The binder covers a helical face of a coil-containing protein from an unclassified Caudoviricetes phage. Along this face, hydrophobic and aromatic side chains lie among glutamates and asparagines.

Target: MTKLYRSHKLALATPMNRIDYNIYRGWELPSNENGSDEGYLVEYLDSGEPNHPEHKGYISWSPKGVFDSGHSEEREDLKGRLIKESECLEDKINNLGIMLNKGKPDFIDTKHWELMVNQHVYMFSYHEILIKRIKLLS

Starting binder: MRYFELYYGFSNEEVKKRLERFEEVAEEKGRGDVFEKLMNFLGEVFGDDEDSEYFEVDDSELEKVILAYIDLLEDAVENNDAKKISRILIPFR

All structures and binding effects here are model predictions, and experiments might show otherwise. Each mutant is compared with its parent, the best design up to that point. Mutations are always in the binder.

## Leucine 72

What does L72K do to a helix 3 leucine that rests against target F124? The mutant is far less likely to bind, by the model, and cannot be placed reliably. A charged lysine probably makes a poor cover for the aromatic ring.

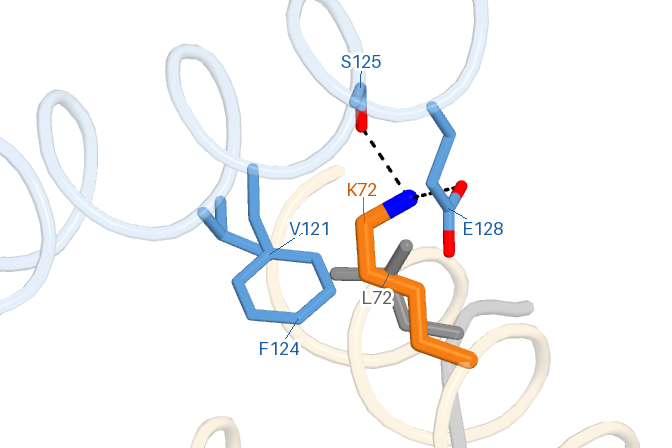
L72K near target V121, F124, S125 and E128, with the old side chain gray, the new one orange and target residues blue. These views use one predicted model apiece and draw its polar contacts as dashes; the discussion ignores those that don't recur across predictions.

## Isoleucine 90

In helix 4, I90 touches target N94, G97 and I98, and its backbone hydrogen-bonds to N101. Does I90L matter? The prediction comes out about level, so the parent stays. Leucine keeps all but the I98 contact, suggesting some tolerance in shape.

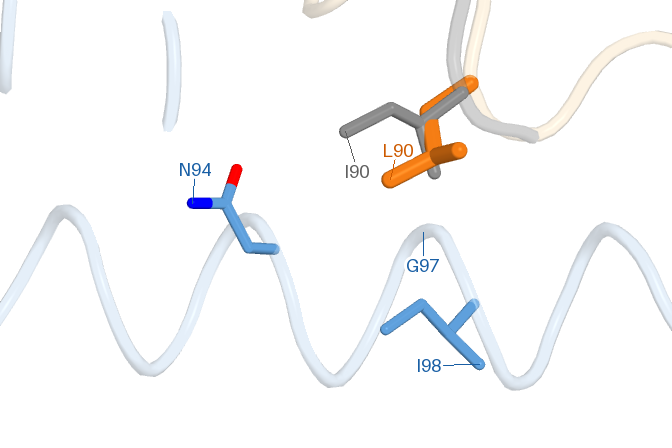
I90L beside target N94, G97 and I98.

## Arginine 93

How does R93E affect the binder's last residue, which lies against target N101? It is predicted to diminish binding, and the binder's placement becomes uncertain. Glutamate may lack the reach or hydrogen-bond donors that arginine offers.

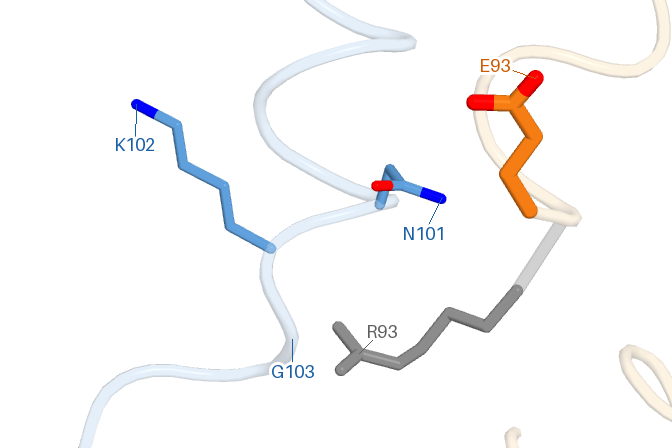
R93E with target N101, K102 and G103.

## Lysine 84

K84, in helix 4, touches target F124 and forms a salt bridge with E128. What follows from K84Q? This mutant comes out behind in the prediction, with no dependable binding arrangement. Neutral glutamine cannot form the salt bridge, a likely cause.

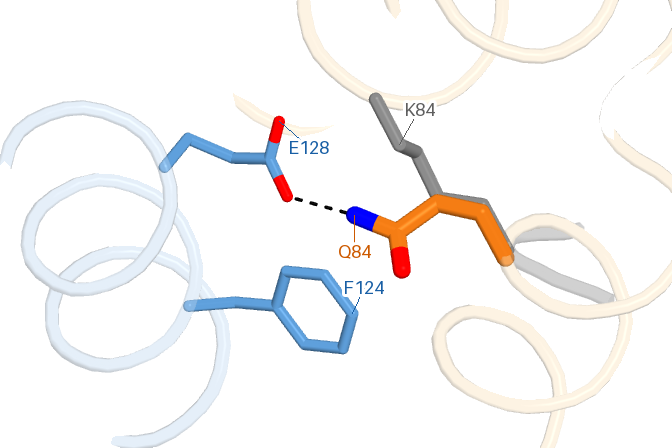
K84Q next to target F124 and E128.

## Phenylalanine 46

What about F46Y, which adds a hydroxyl to a helix 2 ring touching target E114? It is predicted to boost binding and becomes the parent. The E114 contact remains. A more polar ring may suit this charged neighbor, though no new hydrogen bond appears.

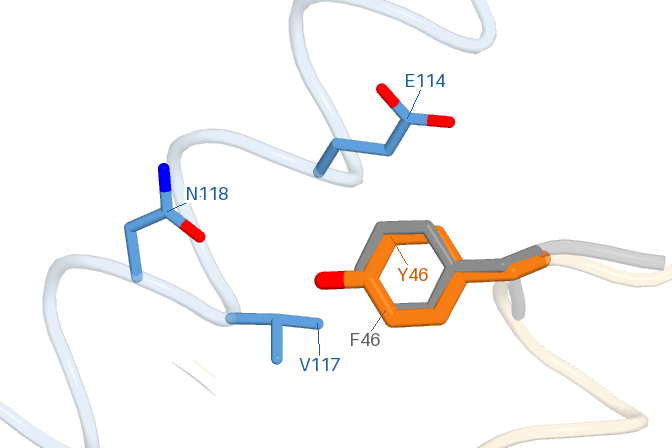
F46Y among target E114, V117 and N118.

## Alanine 68 and isoleucine 90

A68 meets target V121, while I90 lies along N94, G97 and I98. How do A68P and I90A fare together? By the model, the mutant is less likely to bind.

P68 touches target V121 and Y122, and binder K64 gains a backbone hydrogen bond to Y122. However, A90 keeps only its backbone bond to target N101, and binder P91 leaves G97. Proline may strain helix 3, or alanine may be too small; the pair does not reveal which.

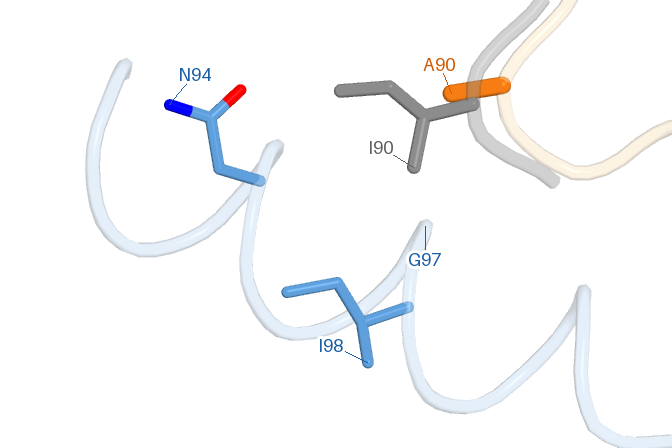
I90A with target N94, G97 and I98.

## Valine 45

What happens when V45Y enlarges a helix 2 residue that contacts target V117? The mutant falls behind its parent in the prediction. Y45 meets target W113 instead, and binder Y46 loses E114, so the ring may be crowding this part of the interface.

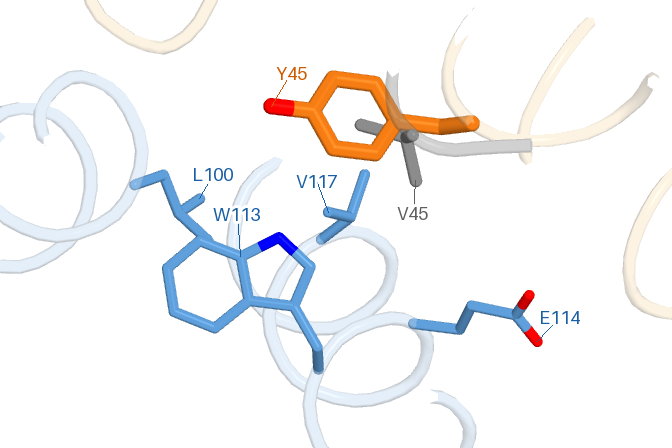
V45Y near target L100, W113, E114 and V117.

## Valine 45 and tyrosine 69

V45 contacts target V117, and Y69 touches H120 and V121, hydrogen-bonding to H120. What is the effect of V45Y with Y69M? The pair is predicted to diminish binding.

Y45 stays on target V117, but M69 retains only V121. Binder V65 gains target Y122, while Y46 loses E114, A68 loses V121 and I90 loses N94. Losing H120 may contribute, but V45Y is also unfavorable alone.

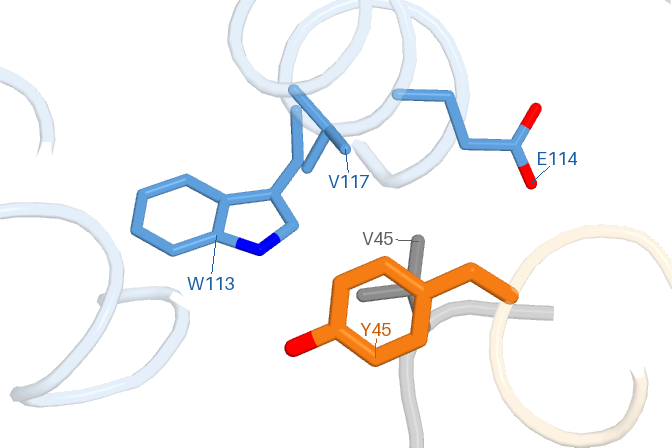
V45Y beside target W113, E114 and V117.

## Serine 60

S60, in helix 3, has no lasting contact with the target. Does S60D change anything? The mutant comes out ahead in the prediction and is carried forward. D60 also stays clear of the target, so contacts offer no explanation. Aspartate often stabilizes the start of a helix, and might do so here.

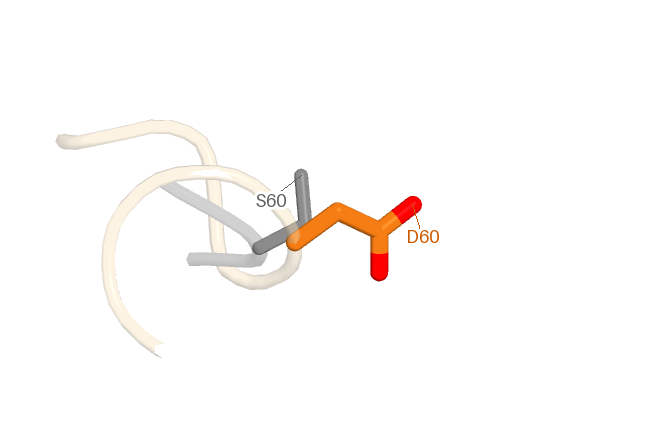
S60D, with no target residue close enough to draw.

## Tyrosine 46

What if Y46F restores phenylalanine against target E114, now with D60 present? The model makes this mutant much less likely to bind. F46 touches target E114 and V117, while binder I90 loses N94. These shifts hardly explain so large a drop, but both comparisons at this position favor the hydroxyl.

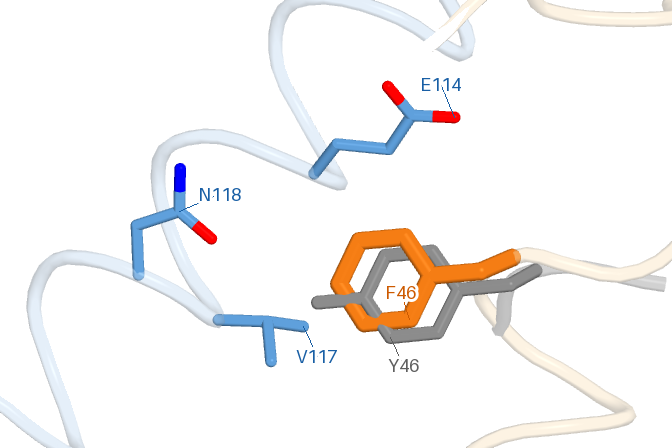
Y46F with target E114, V117 and N118.

## Arginine 87 and isoleucine 88

Both of these helix 4 residues touch target F124, and R87 also forms a salt bridge with E90. What do R87M and I88L do together? They are predicted to boost binding, and both enter the parent.

M87 still touches target E90 and F124, L88 keeps F124, and binder K83 takes over the salt bridge. This may improve the hydrophobic fit while keeping E90 paired, though neither mutation can be credited alone.

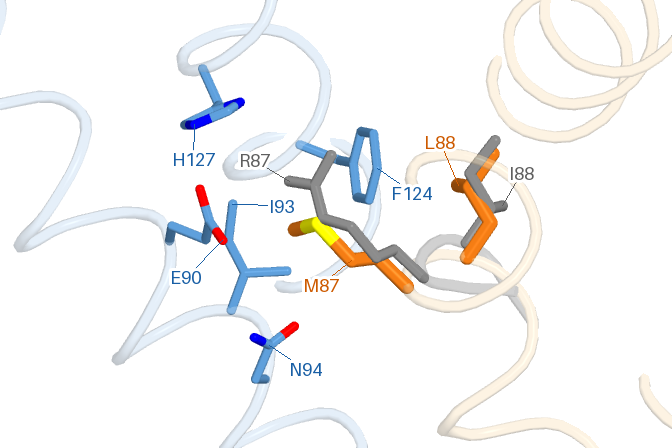
R87M and I88L near target E90, I93, N94, F124 and H127.

## Tyrosine 69

How does Y69W fare where tyrosine touches target H120 and V121 and hydrogen-bonds to H120? It comes out far behind in the prediction. Tryptophan touches both residues but loses the bond, and a new hydrogen bond from binder Y46 to target N118 does not compensate. Since methionine also lacks the H120 bond, tyrosine's hydroxyl probably matters.

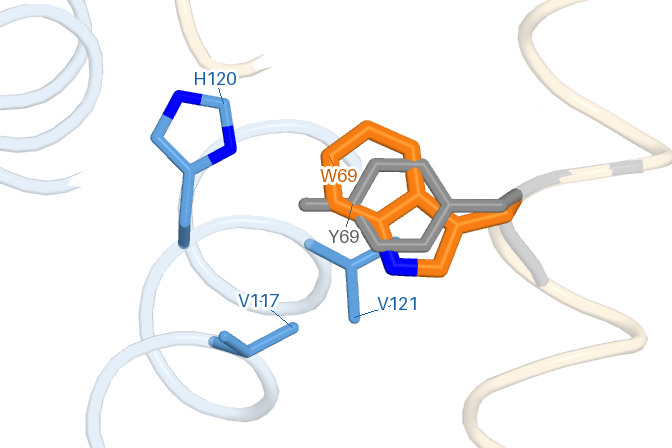
Y69W against target V117, H120 and V121.

## Lysine 83

K83 forms the parent's salt bridge with target E90. What does K83D bring? Binding is predicted to diminish sharply. D83 makes no persistent target contact, probably because a short acidic side chain can neither reach nor attract the glutamate.

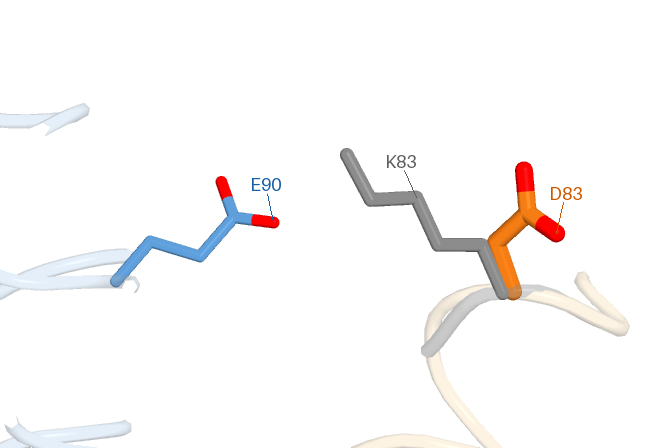
K83D and target E90.

## Arginine 93 again

In this parent, R93 touches target N101 and hydrogen-bonds to the backbone of K102. What comes of R93Q? The mutant is less likely to bind, by the model. Glutamine only grazes N101 and loses the bond. As with glutamate, shorter reach is a plausible reason.

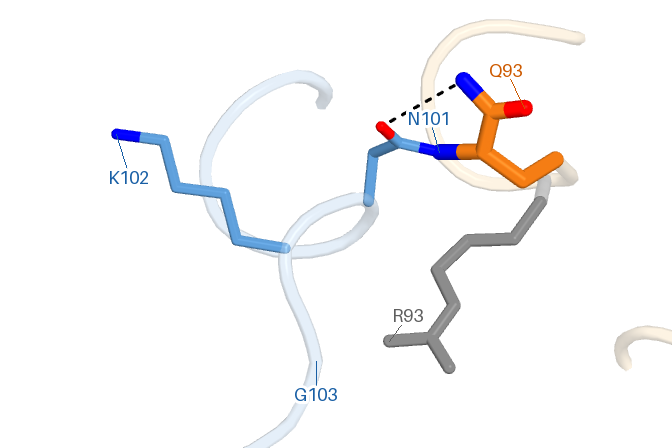
R93Q beside target N101, K102 and G103.

## Lysine 84 again

What does K84E do to the residue that touches target F124 and pairs with E128? The prediction puts it far behind, with no trustworthy placement. Like glutamine, glutamate gives up the salt bridge, and it probably repels E128 as well.

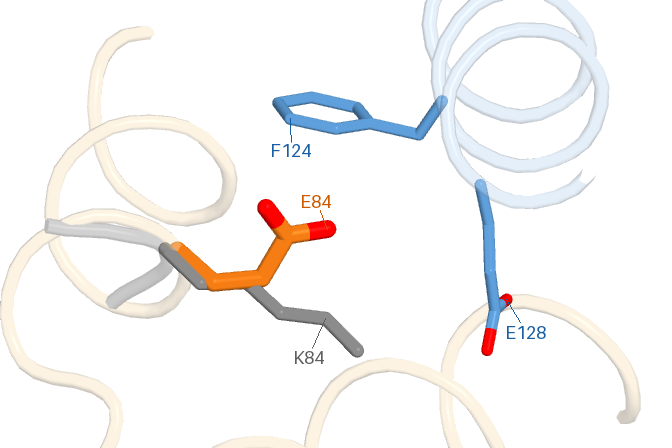
K84E with target F124 and E128.

## Isoleucine 85

I85 sits in helix 4 without consistently touching the target. Does I85L register? This mutant is more likely to bind, by the model, and is kept. L85 has no regular target contact either, leaving the gain unexplained, though leucine's stronger helix preference might steady the binder.

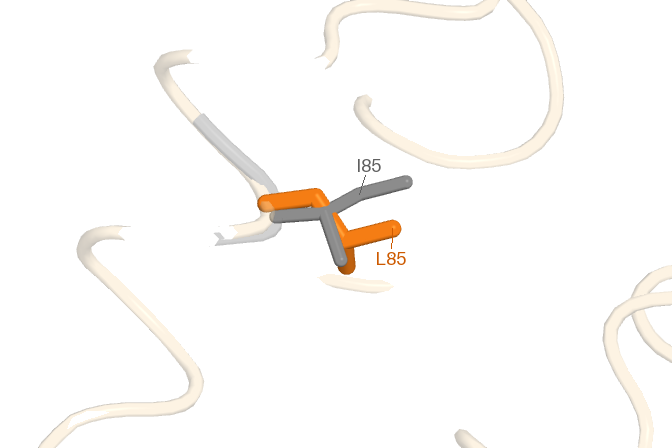
I85L, with no target residue near enough to show.

## What the target wants

The best design overall carries F46Y, S60D, I85L, R87M and I88L. It comes out far ahead of the start in the prediction, with a confidently modelled interface.

Final binder: MRYFELYYGFSNEEVKKRLERFEEVAEEKGRGDVFEKLMNFLGEVYGDDEDSEYFEVDDDELEKVILAYIDLLEDAVENNDAKKLSMLLIPFR

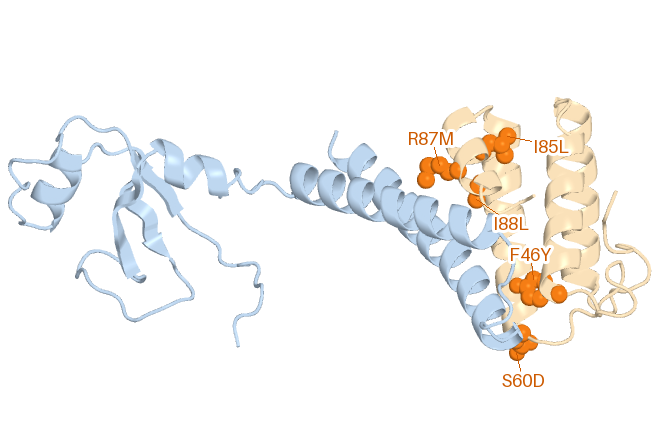
The final complex, with the target pale blue, the binder pale orange and side chains that differ from the start as orange spheres.

The predictions favor a hydrophobic center. Binder L72, M87 and L88 surround target F124, V65 and A68 meet V121, and F41 and a compact V45 cover V117. Isoleucine or leucine at binder position 90 lies along target N94 and G97.

Around this center, they favor tyrosines at binder positions 46 and 69, facing target E114 and H120, and lysines at 83 and 84, pairing with E90 and E128. Arginine at 93 suits target N101. Away from direct contact, binder D60 and L85 are also preferred.

The predictions argue against lysine at binder position 72, acids at 83, 84 or 93, glutamine at 84 or 93, tyrosine at 45, phenylalanine at 46, tryptophan at 69, and A68P combined with I90A.